The target is a RimJ/RimL family protein N-acetyltransferase from Pseudonocardiaceae.

Target sequence: MASNPEPDEIRTDRLLLRRVGPGDVRSAIAVMSDPETNRFNPAGTPSAEQAAKMLVEWQAHWARDDIGYWAVELSETGEVIGFGGLRHHELDGEPTLNLFYRFRPRHWGRGYAPEMARAAIDWASRDRPGRPVVIITDPDNTPSQRVAEKLGFAHVGERTTDEGPMVVWRRQEVTMVT

Starting minibinder: MSDEEDKELSEKLMRMFGSLDPKKATKEEVESFIELFEYFKKDAEYFPEELQEALEKLKELYRKMR

Predicted structure:
């Protein structure tokens, strides 16, 4: 059922992915307003108000597109350790799914980002078959690029954007459009 | 402790509401604002009258949107 929202939880070995909701506002502020998680953000570190607004926008994305960002919980503790998921993104005239994630710094280095990313990719192949998944990130964001490599994304080049140069990583398992 | 955090969050919600442009907001964004305010109202020990007024204005805006 491609559009069935419930239950829409995804379980991995260590993680529970669930749609973001209004109860995540304090966690969203904690994660998204942390200077360390924004090292590669050209706009700098969001204020708490801007982070709360991101949660509003993430919920709106789910409501509009039936796709969006999850809250990522540790199954063992119930702690929200980060956010991430998929959004529609047009790249060079082609519809794609852009993979995004941010995790609390104290949980980095534990393989949670690639674990979440794999679950998102598997979801996409079931719910949006034929749609390529991309990671678009700052050239200096080495951790994100290593996750892309681990997950079998191919480096396809750079794009100059209004926010500066970005590198594009693309996962080939869907119908390709030139 | 939790009352102080709720007061701080309520102030942030009011600033977010104050920056909302009703001509540019989408219906989904307004709905999400309502959901956040309703959650905060249900969960918090502190929900000031100005936040209640903002919530009513959001609901009125939502009803007019198609």
């Amino acid at each position: 059922m491609a559009s069935n929202p419930e239950p829409d939880e995804i379980r991995t070995d260590r993680l529970l992915l669930r749609r973001v909701g209004p109860g995540d506002v304090r966690s969203a502020i904690a994660v998204m307003s942390d200077p360390e998680t924004n090292r590669f953000n050209p706009a700098g570190t969001p204020s708490a108000e801007q982070a709360a607004k991101m949660l509003v926008e993430w919920q709106a994305h789910w409501a509009r597109d039936d796709i969006g960002y999850w809250a990522v919980e540790l199954s063992e503790t119930g702690e929200v350790i980060g956010f991430g998921g998929l959004r529609h993104h047009e790249l060079d005239g082609e519809p794609t799914l852009n993979l995004f994630y941010r995790f609390r710094p104290r949980h980095w280095g534990r393989g949670y980002a690639p674990e979440m990313a794999r679950a998102a990719i598997d979801w996409a192949s079931r719910d949006r078959p034929g749609r390529p998944v991309v990671i678009i990130t700052d050239p200096d964001n080495t951790p994100s690029q290593r996750v892309a490599e681990k997950l079998g994304f191919a480096h396809v080049g750079e794009r100059t954007t209004d926010e500066g140069p970005m590198v594009v990583w693309r996962r080939q398992e869907v119908t390709m459009v030139t | 402790m939790s009352d102080e955090e709720d007061k701080e969050l309520s102030e942030k919600l009011m600033r977010m509401f104050g920056s909302l442009d009703p001509k540019k907001a989408t219906k989904e964004e307004v709905e999400s604002f309502i959901e956040l305010f309703e959650y905060f109202k249900k969960d918090a020990e502190y929900f000031p009258e100005e936040l209640q007024e903002a919530l009513e204005k959001l609901k009125e805006l939502y009803r007019k949107m198609r």

Every structure and every effect on binding described here is a computed prediction, plausible perhaps, but never measured.

## Variant 1: E35R/F40R

Both mutations fall in the binder's second helix, where Glu35 hydrogen-bonds to target Gln59 and Phe40 just grazes target Arg26. The variant is a far poorer predicted binder, so the starting design remains the incumbent. With no reliable placement on the target, there are no new contacts to inspect. An arginine at 40 might be repelled by Arg26, but losing Glu35 or the phenyl ring could matter as much.

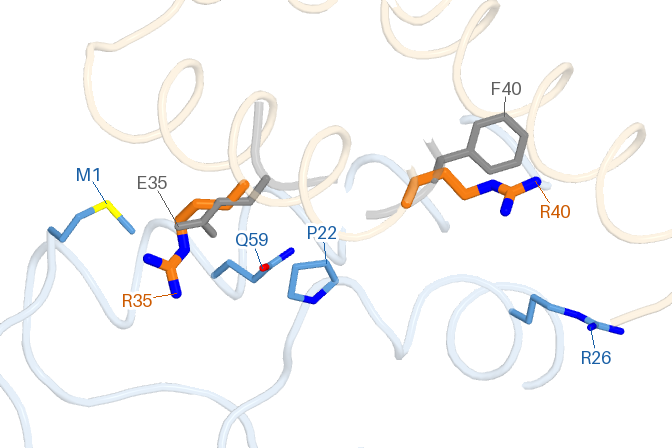
E35R/F40R near target Pro22, Arg26 and Gln59, with old side chains in gray, new ones in orange and target residues in blue. These views use one predicted model apiece and draw its polar contacts as dashes; the text follows the consensus of the predictions, so the two can differ.

## Variant 2: Y39N

Binder Tyr39, also in helix 2, lies against target Pro22 and Gly23. With asparagine there, predicted affinity is lower and the incumbent stays. The binding mode becomes uncertain. Proline and glycine offer a shallow surface well suited to an aromatic ring, which a short polar amide probably cannot cover.

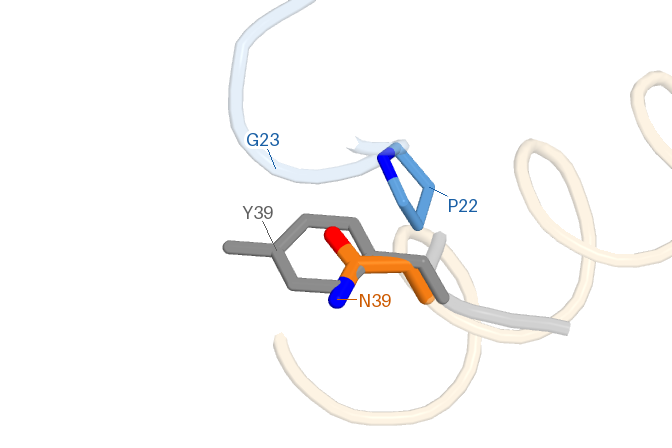
Y39N beside target Pro22 and Gly23.

## Variant 3: E28W

Toward the other end of helix 2, binder Glu28 rests against target Ala60, Ala63 and Arg64. Substituting tryptophan is expected to reduce affinity sharply, and the mutation is dropped. No dependable complex emerges. The rigid indole may be too bulky here, and it also removes a negative charge near Arg64, although the glutamate makes no salt bridge.

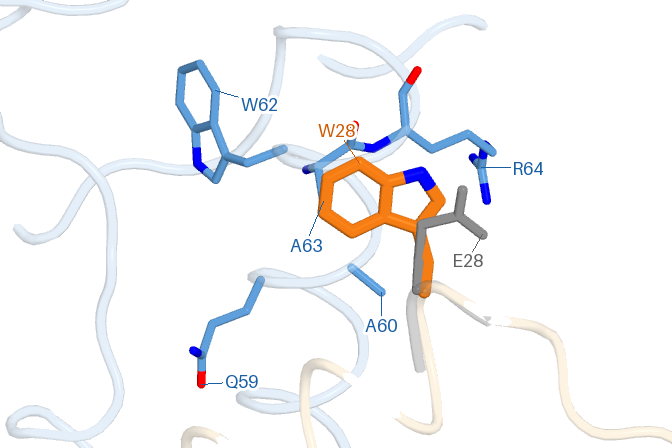
E28W, superposed on the incumbent's pose, with target Ala60, Ala63 and Arg64.

## Variant 4: L20S/S32A

Binder Leu20 sits in a loop with no consistent target contact. Ser32, in helix 2, touches target Val56 and hydrogen-bonds to its backbone and to Gln59. This pair is expected to be a much stronger binder and becomes the incumbent.

Ala32 gives up the hydrogen bonds and simply nestles against Val56 and Gln59, while Ser20 brushes target Lys53. Binder Met16 now reaches Val56 too. A buried hydroxyl must repay the cost of shedding water, so a methyl group may suit this spot better, though the contribution of L20S cannot be separated out.

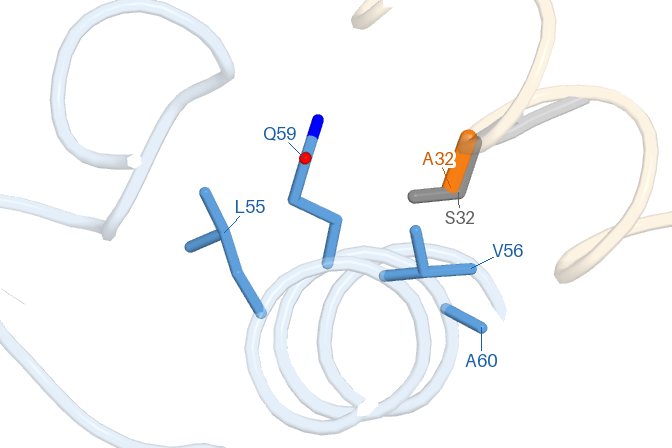
S32A among target Leu55, Val56, Gln59 and Ala60.

## Variant 5: K12V

In the binder's first helix, Lys12 touches target Ala48. Valine here gives a better predicted binder, and it is carried forward. Val12 contacts both Ala48 and Glu49. One might expect a lysine to be useful near a glutamate, but this one forms no salt bridge. A compact nonpolar side chain probably fits the surface more snugly, with less flexibility to lose on binding.

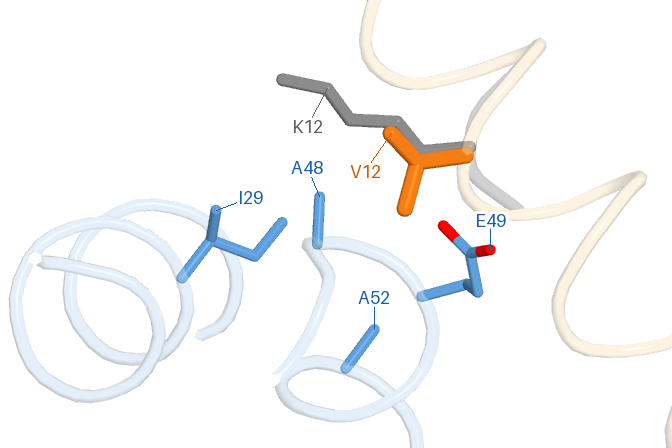
K12V with target Ile29, Ala48, Glu49 and Ala52.

## Variant 6: L9Y/L36M

These two binder leucines share target Val25: Leu9 in helix 1 also touches Arg26, and Leu36 in helix 2 also touches Pro22. Predicted affinity falls, and both leucines stay.

Tyr9 keeps only Arg26. Met36 holds Val25 but trades Pro22 for Leu55 and Val56, and binder Glu35 picks up Pro22. Meanwhile the salt bridge from binder Asp6 to Arg26 disappears. That loss, with poorer coverage of Val25, may outweigh the new contacts, but either mutation could be responsible.

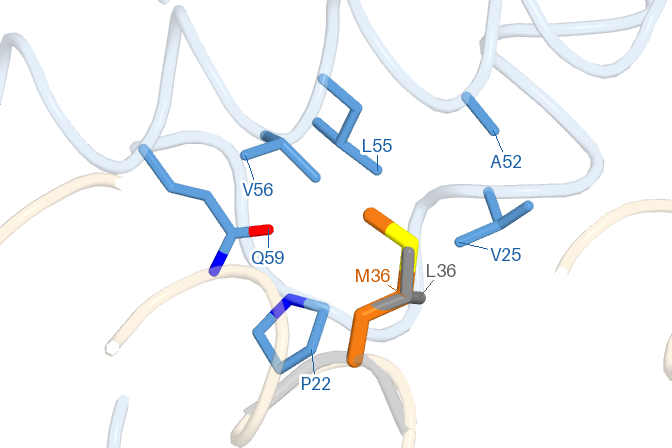
L36M with target Pro22, Val25, Leu55 and Val56.

## Variant 7: D6S/E29D

Binder Asp6, in helix 1, makes that salt bridge to target Arg26, and Glu29, in helix 2, leans on target Ala60. The result is a much poorer predicted binder that cannot be placed with confidence, and it is set aside. Serine cannot replace the charge pairing, while aspartate is shorter than glutamate and less comfortable in a helix. Either could contribute.

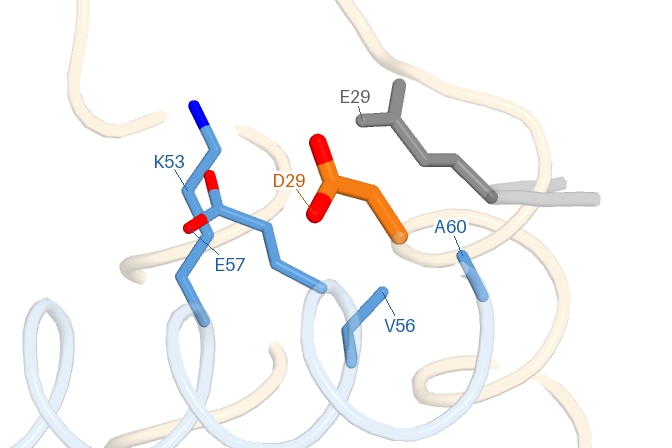
E29D, overlaid on the incumbent's pose, near target Val56, Glu57 and Ala60.

## Variant 8: A32M/F40V

Binder Ala32 sits against target Val56 and Gln59, while Phe40 has only its glancing contact with Arg26. Together the mutations are expected to reduce affinity greatly, leaving the incumbent in place.

Met32 adds target Ala60 to its neighbors, and Val40 makes no lasting contact. Elsewhere, binder Met16 loses Glu49 and Val56, and Glu35 loses its hydrogen bond to Gln59. This looks like a long side chain wedging open a close fit, although removing Phe40 could also disturb the binder's own core.

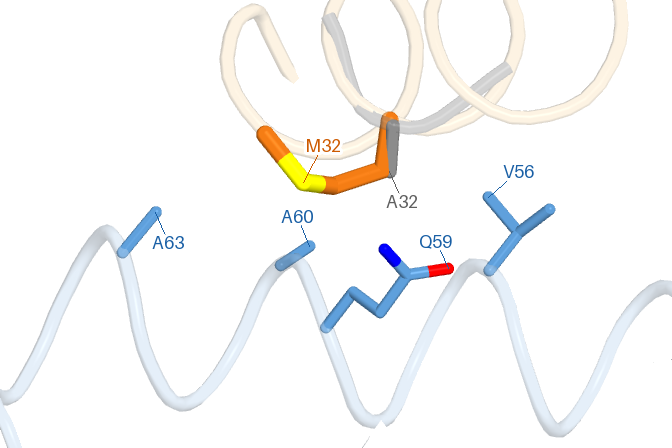
A32M with target Val56, Gln59, Ala60 and Ala63.

## Variant 9: E35S/F40Q

Here the binder's Glu35, hydrogen-bonded to target Gln59, and Phe40, at the fringe of Arg26, both become neutral polar residues. Predicted affinity is far lower, no convincing pose is found, and neither mutation is kept. Since this pair fails without adding arginines, repulsion is unlikely to be the whole story for E35R/F40R. More probably, at least one of the original side chains is needed.

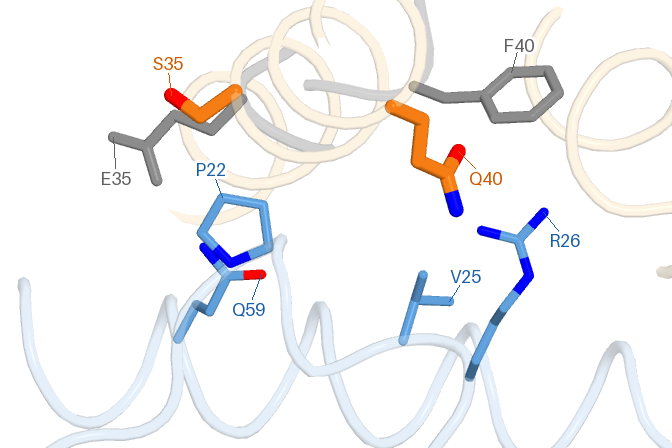
E35S/F40Q, laid over the incumbent's pose, with target Pro22, Val25, Arg26 and Gln59.

## Variant 10: M1S/F33M

The binder's N-terminal Met1 touches target Arg26, and Phe33 in helix 2 lies against target Val56. The combination is expected to enhance affinity and takes over as the incumbent.

Ser1 makes no persistent contact, Met33 keeps Val56, and binder Met16 lets go of Glu49. These contacts do not explain the gain. Flexible methionine may settle around Val56 more easily than a phenyl ring, but neither mutation is tried alone.

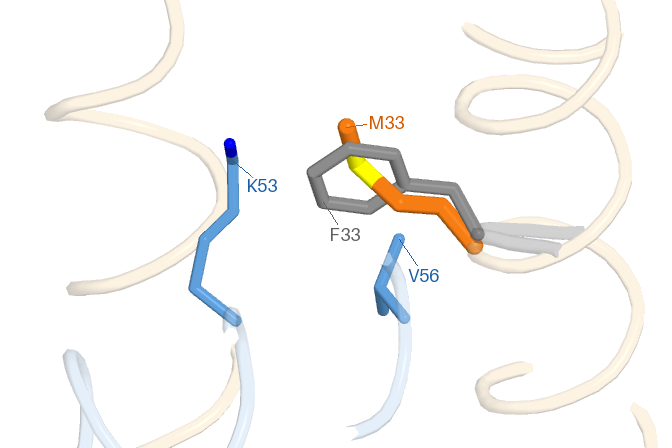
F33M beside target Lys53 and Val56.

## Variant 11: R15H/M16S

In helix 1, binder Arg15 lies along target Glu49 and forms a salt bridge with it, while Met16 spans target Ala52, Lys53 and Val56. This variant is expected to be a weaker binder and is not retained.

His15 still touches Glu49, now with a hydrogen bond. Ser16 bonds to the Glu49 backbone and contacts Lys53, and binder Phe17 takes up Ala52, Lys53 and Val56. That substitution may soften the loss, but the new arrangement apparently falls short of a salt bridge plus methionine packing.

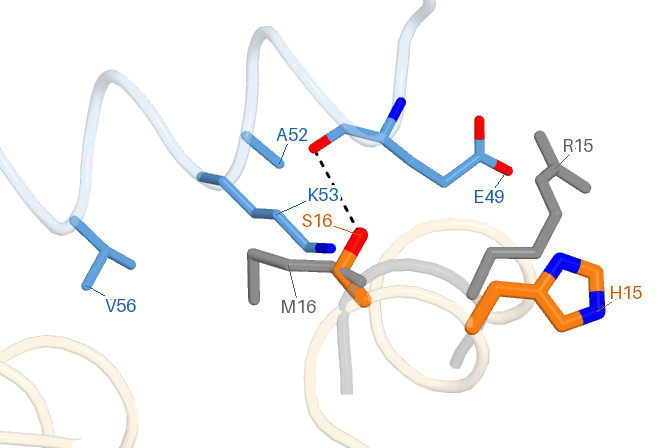
R15H/M16S with target Glu49, Ala52, Lys53 and Val56.

## Variant 12: M16D/E35F

These mutations replace binder Met16, over target Ala52, Lys53 and Val56, and Glu35, the partner of target Gln59. Predicted affinity drops steeply, and the incumbent stands. The complex is too uncertain to read. Despite nearby Lys53, aspartate would put a charge over a largely nonpolar patch, and phenylalanine cannot hydrogen-bond to Gln59. Both are plausible costs.

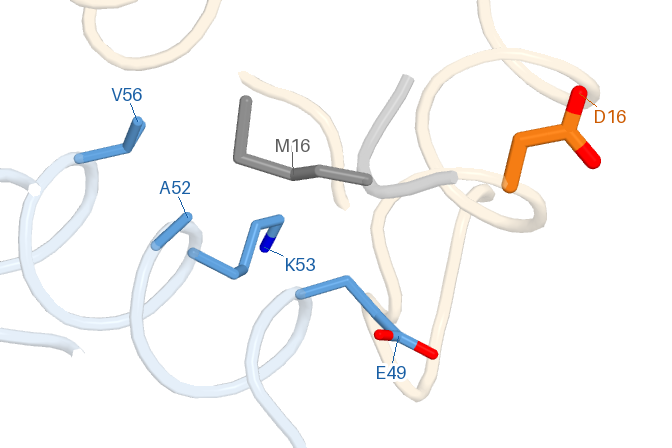
M16D, superposed on the incumbent's pose, with target Glu49, Ala52, Lys53 and Val56.

## Variant 13: Y39D

Binder Tyr39, still covering target Pro22 and Gly23, now becomes aspartate. This makes a far poorer predicted binder with no trustworthy pose, so tyrosine remains. As with asparagine, the likely problem is the missing ring. Charge may add a penalty, though the two mutations are made on different incumbents.

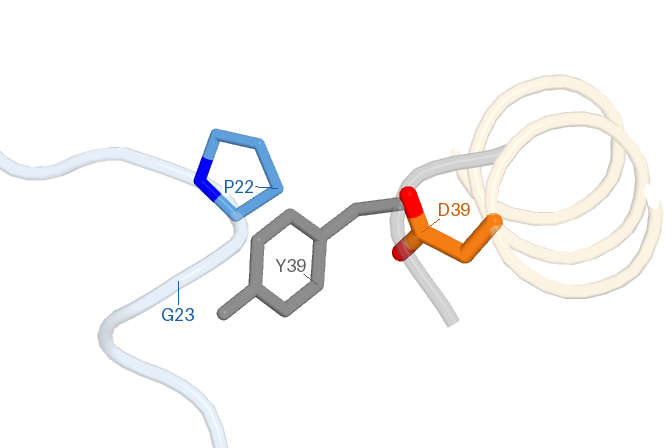
Y39D, overlaid on the incumbent's pose, beside target Pro22 and Gly23.

## Variant 14: L9G/Y39I

Binder Leu9 contacts target Val25 and Arg26, close to where Tyr39 meets Pro22 and Gly23. The double mutant is expected to be a much weaker binder and is discarded. Its position on the target is unresolved. Glycine removes the side chain and tends to loosen a helix, while isoleucine is hydrophobic but lacks a flat face. With L9G present, this is no clean test of isoleucine.

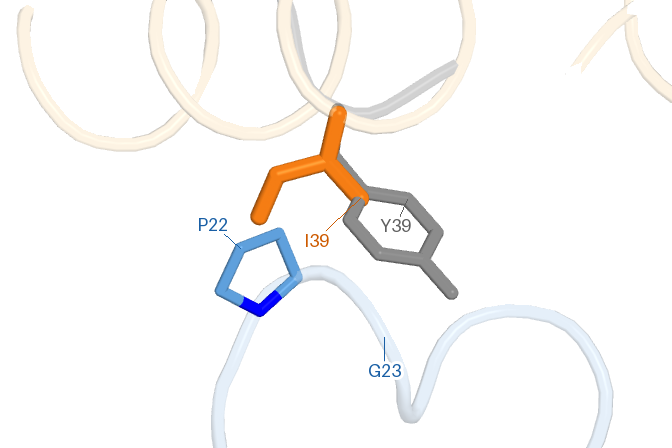
Y39I, laid over the incumbent's pose, with target Pro22 and Gly23.

## Variant 15: L9W

This time binder Leu9, against target Val25 and Arg26, is changed alone. Tryptophan is expected to reduce affinity, and the incumbent is kept.

Trp9 retains both neighbors and adds target Ile29, but Arg26 loses its salt bridge with binder Asp6 and a backbone hydrogen bond with binder Glu5. The same salt bridge vanishes in the variant with Tyr9, suggesting that a large ring here crowds Arg26 away from its polar partners.

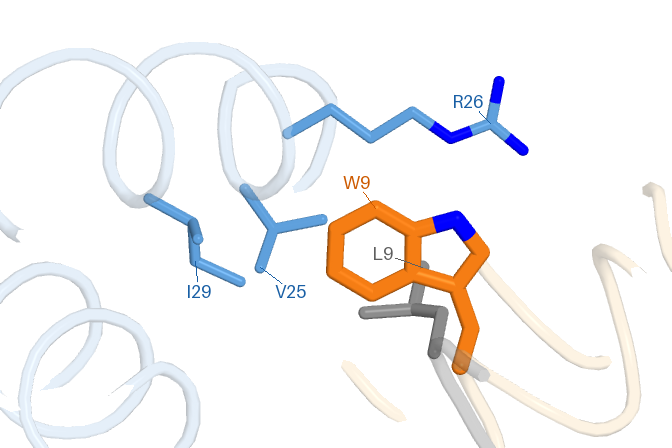
L9W with target Val25, Arg26 and Ile29.

## What the target favors

The best design is variant 10, which carries M1S/K12V/L20S/S32A/F33M. It is a far better predicted binder than the start, with a confidently modelled interface.

Final sequence: SSDEEDKELSEVLMRMFGSSDPKKATKEEVEAMIELFEYFKKDAEYFPEELQEALEKLKELYRKMR

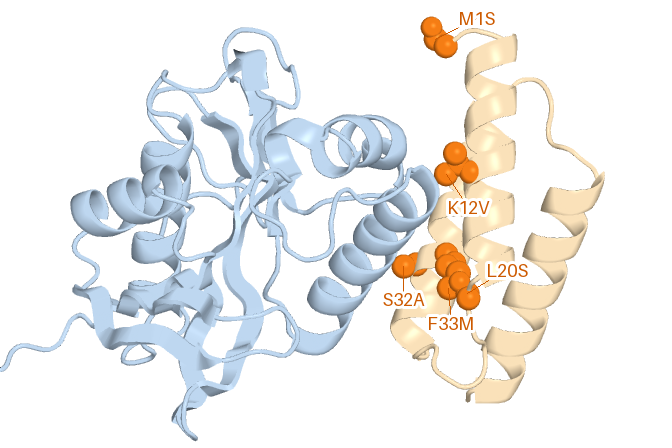
The final complex, with the target pale blue, the binder pale orange and the side chains that differ from the start as orange spheres.

The predictions favor two binder helices fitted closely to the target's helical surface, with modest nonpolar side chains in the middle. Around target Val56, that means a small residue at 32 and methionines at 16 and 33, though these preferences come from paired mutations. Leucines at 9 and 36 cover target Val25. The clearest evidence, from single mutations, favors valine over lysine at 12, leucine over tryptophan at 9, and tyrosine over short polar residues at 39, facing Pro22 and Gly23.

Around this center, the favored designs keep binder Asp6 paired with target Arg26, Arg15 with Glu49, and Glu35 with Gln59. They also keep Glu28 against Ala60, Ala63 and Arg64, and Glu29 against Ala60, even though Glu29 lies near the like-charged target Glu57. Binder Phe40 hardly meets the target, yet every variant replacing it fares much worse, always alongside a second mutation.

The predictions argue against large rings at 9 or 28 and, more tentatively, against bulk at 32 or short polar residues at 16. An added contact appears to be a poor trade when it disrupts the salt bridges and hydrogen bonds around it.